Target, a DUF1292 domain-containing protein from Paenibacillus: MSEVKRIAILKPVFGTEVDLIGDQGETEPYRIAAEFQLGDRAYAGLQSQSMRKDDEIAFFRILIDGEQEPELESIEDDEEWEAVAEAYDDLLFEGDERP

Starting design, a 94-residue minibinder: SEKFEEYMLRQLRKMFKSEKEVEEFLKLLEILRKKHGIKGLFPFVFMELVEKYGNLSPKEFAEKYVKELLKKREKRRRIQEEFRKDRDGILKIR

The two are predicted to dock like this:
């Protein structure tokens, strides 16, 4: 059974936000809402300001090359994406720990 | 997760009259999840439903829960698809 655990890969390098650079060179800041490991892969949840207002989040793989800054990759596999979304919800539940 | 499964069982035992009803719910939930391809339980969906609906039968609650799970998945999928339209691999970040 895969376990989810919190990690710190992006935040030590970029701080609490990353700028996503669009196709036209425009930048938009995204808060690093979560970083976690699920199995042997690392993931991030990112939220723009508008996404936070709507309680929305997008997930990405964190690519780690030991000599380079970490990168983010799209999750195109629906099964993987659903597992990552579930892991994030589990992290929120455990962190909130309702009586 | 294991914490959520324990929490869910505790809540189900409070809501239903017997272990038989709890087992009925869990069995129905599993059938419905597999029918719709639902892999995750999304703990906060469950918690909201427990707060809203205190007197449903096992069948009614399982059906309501699965319906809300589908809504949650579709909302997140819609958001994720916006990124897929604009990306095909490595994101450009700074």

The site took in an acidic helical stretch of the target, from D78 to E94, and a set of strands bearing L20, F60 and L72. Binder helices 1 and 3 gathered around target F93, helix 4 ran past target W81, and the C-terminal tail lay along the strands. Nothing was measured: all structures and outcomes were computed. Each round made substitutions in the parent sequence, meaning the best design up to that point.

Round 1 made L69Y/R77L in helix 4. L69 had no stable target contact, while R77 lay against target W81 and formed a salt bridge with target E82. Predicted affinity went up, and both substitutions were kept. L77 stayed on W81 without the salt bridge, and Y69 hydrogen-bonded to E82. A nonpolar neighbour may have suited the tryptophan, but this round did not separate the two substitutions.

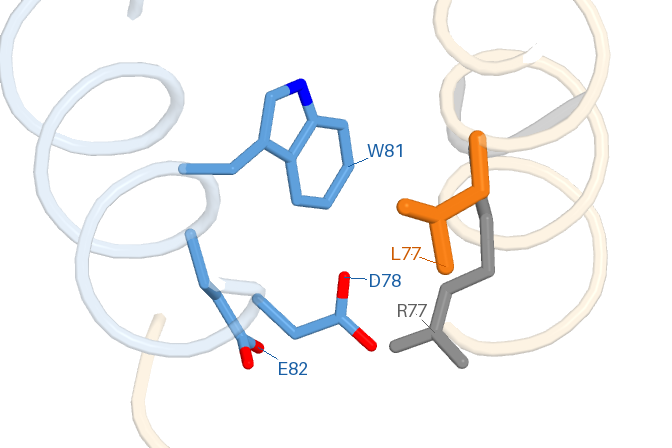
R77L beside target D78, W81 and E82, with the old side chain in gray, the new one in orange and target residues in blue. Dashes in these pictures mark polar contacts in a single prediction; the description keeps to bonds found in a majority of the models.

Round 2 made L41N at a loop residue whose backbone hydrogen-bonded to target E86. The variant was predicted to bind better than the parent sequence and replaced it. N41 only grazed E86, while binder R94 gained a salt bridge with target D19. A polar side chain may have suited these acidic surroundings, though the local contacts did not explain the gain.

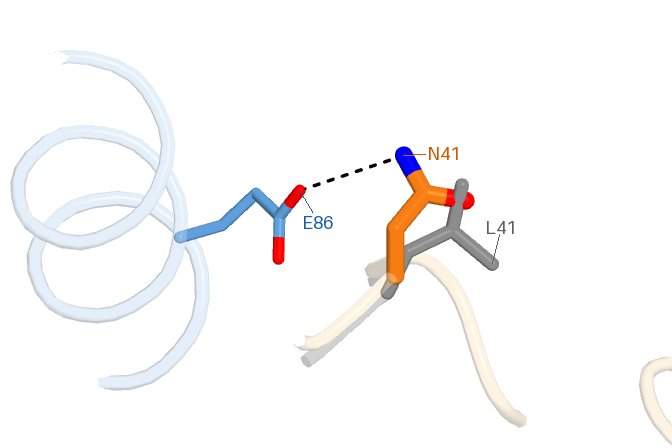
L41N next to target E86.

Round 3 tried P43F in helix 3, where the proline rested on target D89 and F93. With it applied, modelled binding weakened, so proline stayed. F43 reached target L92 and F93, but its neighbour F44 lost F93 and the binder's R94 salt bridge disappeared. The larger ring probably competed with F44 for the same patch.

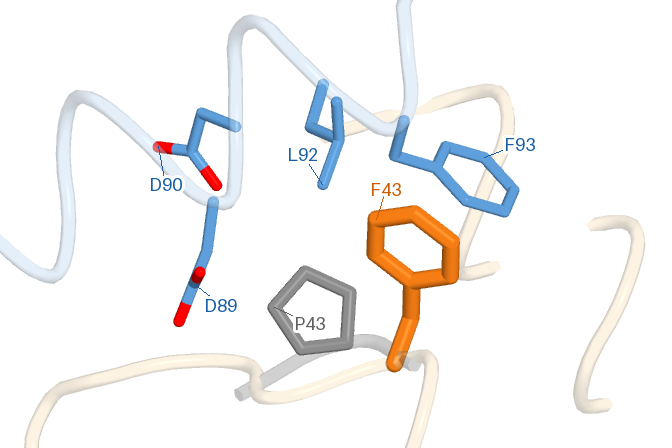
P43F with target D89, D90, L92 and F93.

Round 4 tried L91F in the tail. L91 sat against target L20, F60, L72, E73 and S74, pairing its backbone with L72. Computed affinity came out about even with the parent sequence, which was retained. F91 kept F60, L72 and the backbone pairing, and binder K92 gained a salt bridge with target E71. Adjustments along the tail may have offset the lost packing.

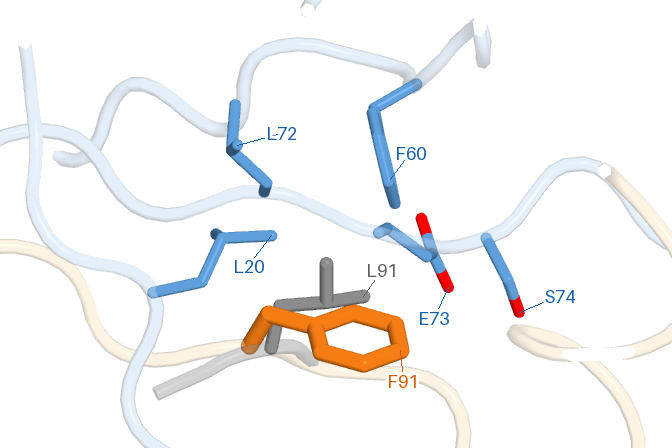
L91F among target L20, F60, L72, E73 and S74.

Round 5 tried Q80N in helix 4. Q80 touched target A58, F59 and W81, hydrogen-bonding to W81 and the F59 backbone. Predicted affinity went down, and glutamine stayed. N80 still touched W81 but exchanged those bonds for one to the backbone of target I75. One methylene shorter, the amide apparently could not reach its former partners.

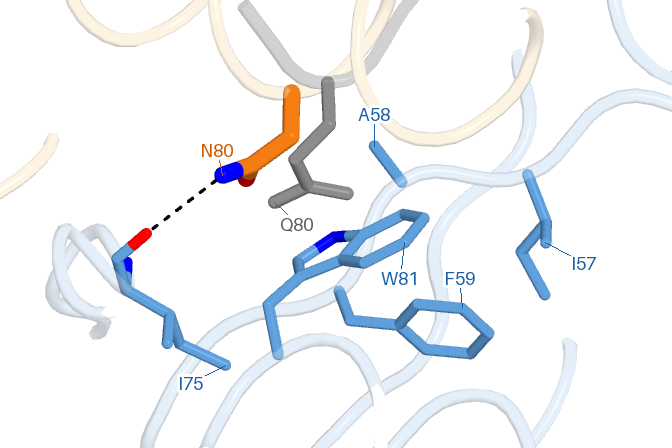
Q80N with target A58, F59, I75 and W81.

Round 6 tried I79V at a helix 4 residue leaning on target E56. The variant was expected to bind on par with the parent sequence and was not adopted. V79 also reached E56, suggesting that isoleucine's extra carbon contributed little.

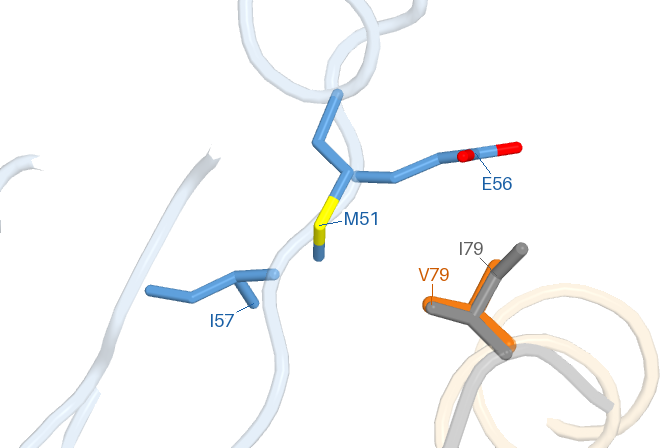
I79V near target M51, E56 and I57.

Round 7 tried R94D at the binder's C-terminus, which held target D19 through a salt bridge and backbone pairing. With the charge reversed, modelled binding remained much the same, and the parent sequence stood. D94 kept the backbone bond and touched target D19, I21 and T27, despite bringing like charges together. The salt bridge therefore seemed dispensable.

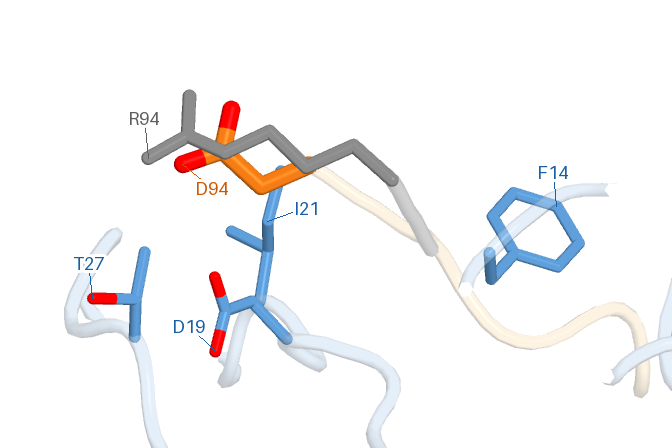
R94D alongside target D19, I21 and T27.

Round 8 tried Q80D, replacing the glutamine that bonded to target F59 and W81. Predicted affinity came out far behind the parent sequence, and the variant was dropped. D80 made only glancing contact, and binder R84 lost its salt bridge with target D78. Aspartate is as short as asparagine, lacks its hydrogen-bond donor and adds negative charge near an acidic surface, which plausibly explained the larger loss.

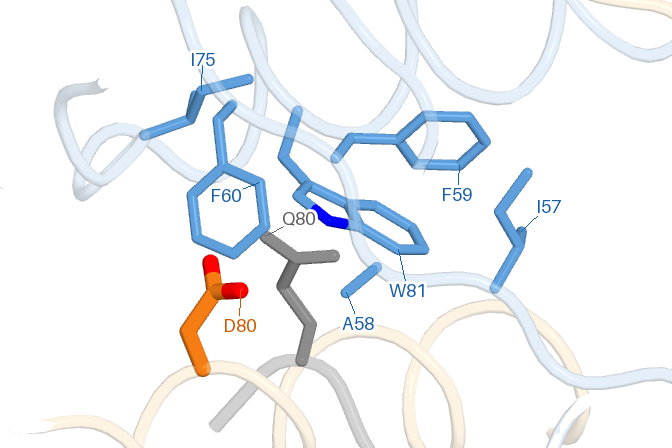
Q80D with target A58, F59, F60 and W81.

Round 9 made K72Y in helix 4, where the lysine just brushed target D55. Predicted affinity rose sharply, and this variant became the parent sequence. Y72 itself only skimmed target D89, while binder F42 moved off D89 onto target A85 and E86, adding a backbone hydrogen bond to E86. The tyrosine may have helped seat that loop, since its own contacts could not account for the gain.

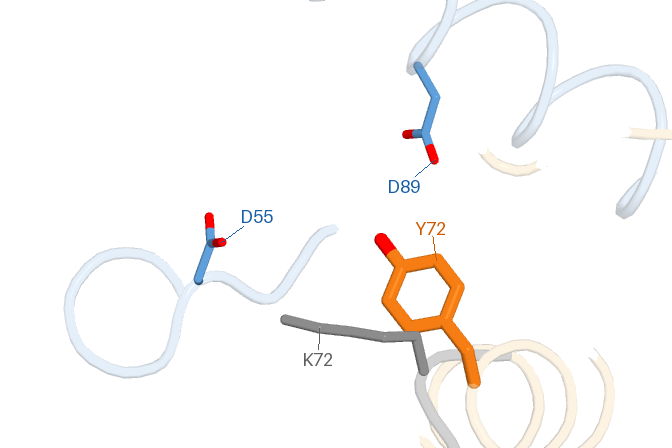
K72Y with target D55 and D89.

Round 10 combined F44V/L77R. F44, in helix 3, covered target D89, L92 and F93, and L77 by then touched target D78 as well as W81. The pair gave a far poorer predicted binder and was discarded. V44 scarcely reached D89, and R77 kept only W81, without recovering its original salt bridge. Lost packing at either position could have been responsible.

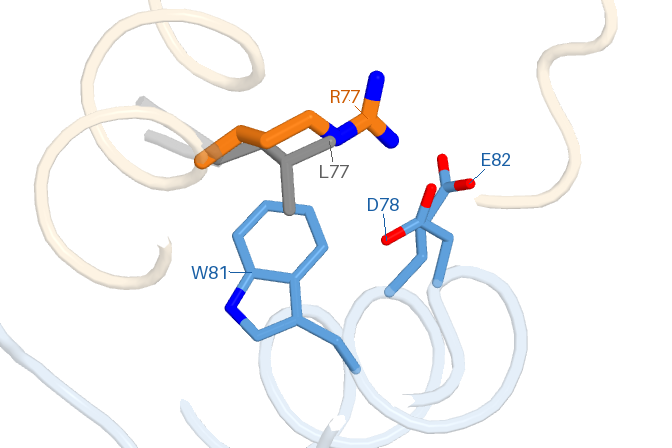
L77R near target D78, W81 and E82.

Round 11 tried L77E alone, at the leucine lying against target D78 and W81. With it applied, modelled binding weakened greatly, so leucine stayed. E77 held only W81, and binder F42 let go of target A85 and E86. Repulsion from the target's nearby D78 and E82 probably contributed.

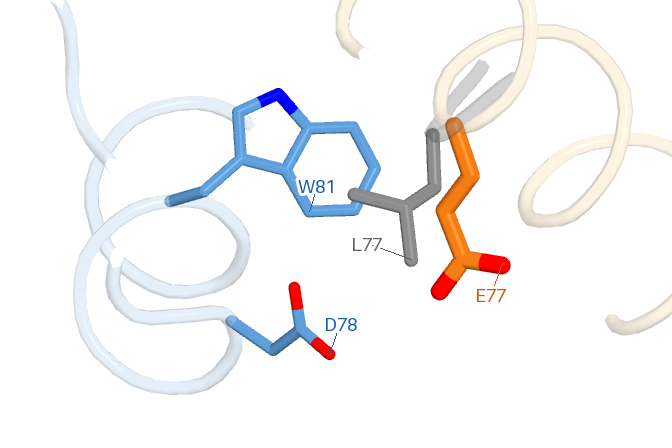
L77E beside target D78 and W81.

Round 12 tried F44L alone, replacing the ring that spanned target D89, L92 and F93. Computed affinity fell behind the parent sequence, which stood. L44 reached only L92, and binder S1 and K3 lost their hydrogen bonds to target E94. Hydrophobicity alone seemed insufficient without the breadth of the aromatic ring.

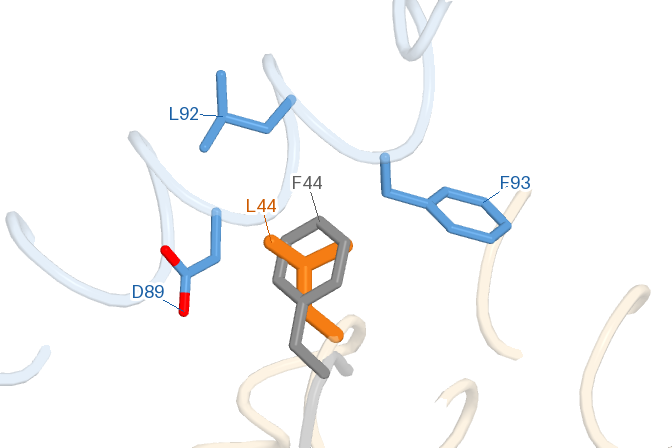
F44L facing target D89, L92 and F93.

Round 13 tried L91G at the tail leucine set among target L20, F60 and L72. Predicted affinity dropped, and the substitution was rejected. G91 hardly met those residues, and binder G89 lost its backbone pairing with target S74. Glycine likely both vacated a hydrophobic patch and loosened the tail.

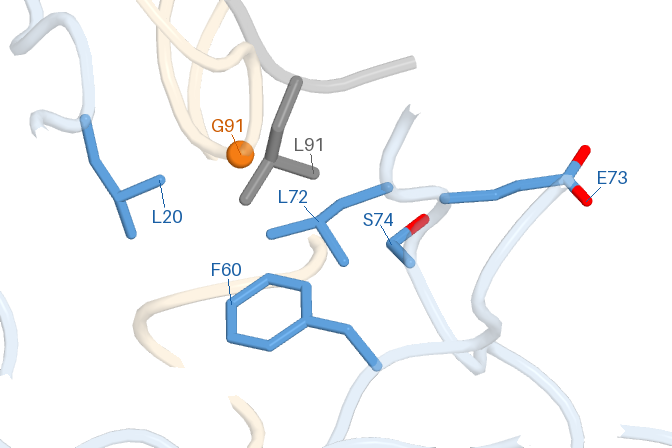
L91G with target L20, F60, L72 and S74.

Round 14 tried K92E, where the tail lysine lay on target I21 and paired with its backbone. Expected binding was on par with the parent sequence, which was kept. E92 preserved both interactions, consistent with a position that depended more on backbone than on charge.

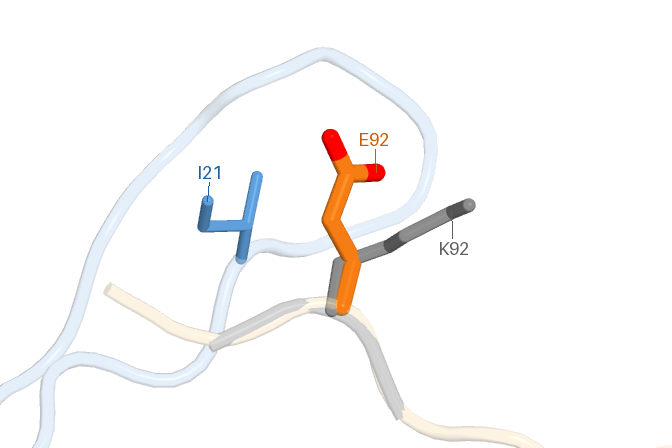
K92E next to target I21.

Round 15 tried L77N, again at the leucine touching target D78 and W81. Modelled binding became much weaker, and the variant was set aside. N77 kept only W81, and binder S1 and K3 lost contacts with the target's helical stretch. Since a neutral amide also fared badly, charge was unlikely to be the whole story at position 77, and leucine's nonpolar surface probably mattered.

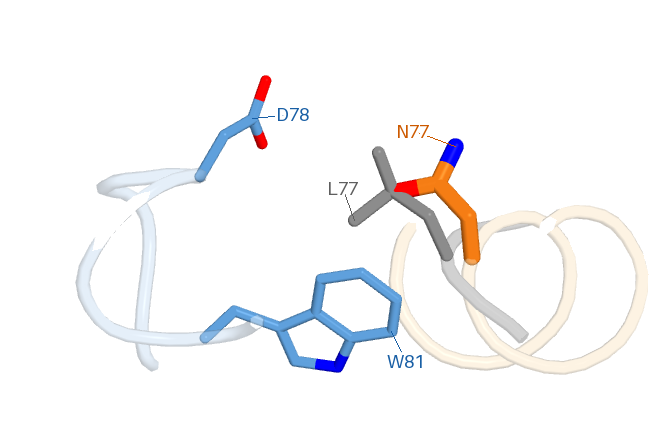
L77N beside target D78 and W81.

Round 16 tried G40P at a loop glycine in faint contact with target E82 and E86. Predicted affinity trailed the parent sequence by a wide margin, so glycine stayed. P40 pressed against both glutamates, but binder F42 lost its backbone hydrogen bond to E86. Proline's restricted backbone may have distorted the loop.

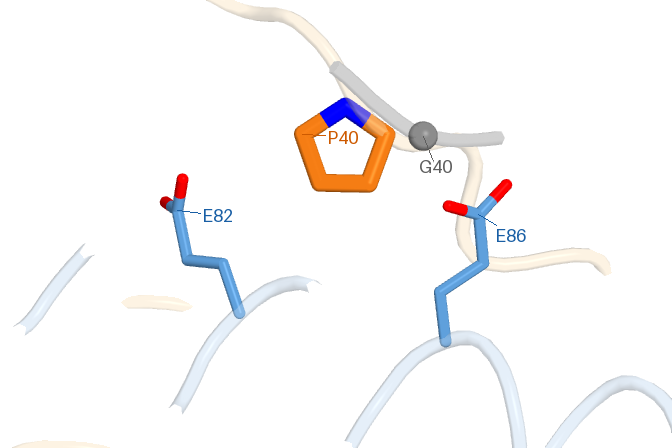
G40P near target E82 and E86.

Round 17 combined F4V/R73W. F4, in helix 1, touched target F93, and R73, in helix 4, lay along target W81 and E82, forming a salt bridge with the latter. Predicted affinity fell steeply, and neither substitution was kept. Both new residues touched the same partners, but the salt bridge was gone and binder K3 left target F93 and E94. The lost charge, the smaller side chain at position 4, or both could have been the cause.

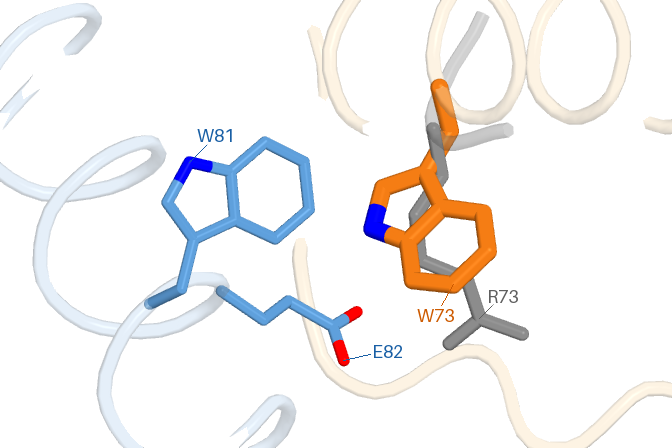
R73W with target W81 and E82.

Round 18 combined N41K/R76Y. In the parent sequence, the N41 backbone hydrogen-bonded to target E86, while R76 in helix 4 touched target W81 and formed a salt bridge with target D89. The variant was predicted to be a much poorer binder and was dropped. K41 barely reached E86, and Y76 gave up D89 for target A58 and F59, bonding to the F59 backbone. Losing the salt bridge may have shifted the binder, though neither substitution was tested alone.

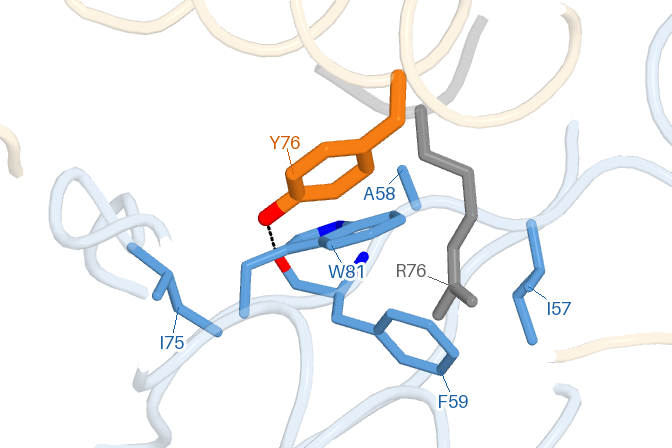
R76Y near target A58, F59 and W81, with the old binder superimposed on the new pose.

Round 19 tried I90W at a tail residue resting on target E71 and E73. With it applied, modelled binding was about unchanged, and the parent sequence stood. W90 only brushed target L20 and L72, and binder G89 and L91 lost their backbone pairing with the target, while Y72 gained a hydrogen bond to target D89. The contacts did not make clear why those losses cost so little.

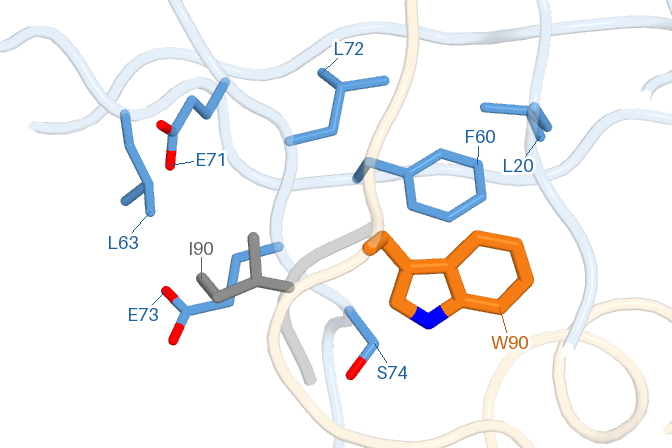
I90W among target L20, E71, L72 and E73.

The best design overall came from round 9. It carried L41N/L69Y/K72Y/R77L and was predicted to bind far better than the start, with a confidently modelled interface.

Final design: SEKFEEYMLRQLRKMFKSEKEVEEFLKLLEILRKKHGIKGNFPFVFMELVEKYGNLSPKEFAEKYVKEYLKYREKRLRIQEEFRKDRDGILKIR

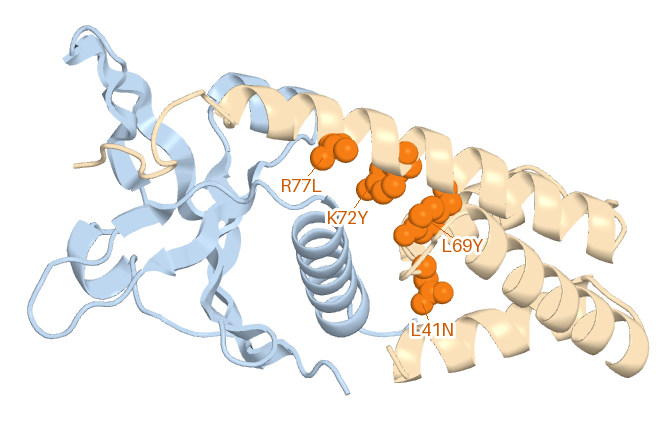
The whole final complex, with the target in pale blue, the binder in pale orange and side chains that differ from the start as orange spheres.

The predictions favored a binder that covered the target's exposed hydrophobic residues while pairing with the acids around them. On helix 4, that meant leucine at 77 against target W81, glutamine at 80 to reach target W81 and the F59 backbone, and tyrosine at 72, whose benefit appeared indirect. Binder Y69 and R73 engaged target E82, and R76 engaged target D89, although their individual contributions were not isolated. Near target E86 and F93, the preferred binder residues were glycine at 40, asparagine at 41, proline at 43 and phenylalanine at 44. The tail called for a large hydrophobic side chain at 91, either leucine or phenylalanine.

Predicted binding tolerated valine at binder position 79, tryptophan at 90 and charge reversal at 92 or 94. It suffered from polar or charged residues at 77, shorter or acidic ones at 80, proline at 40, a bulky ring at 43, a smaller side chain at 44 and glycine at 91.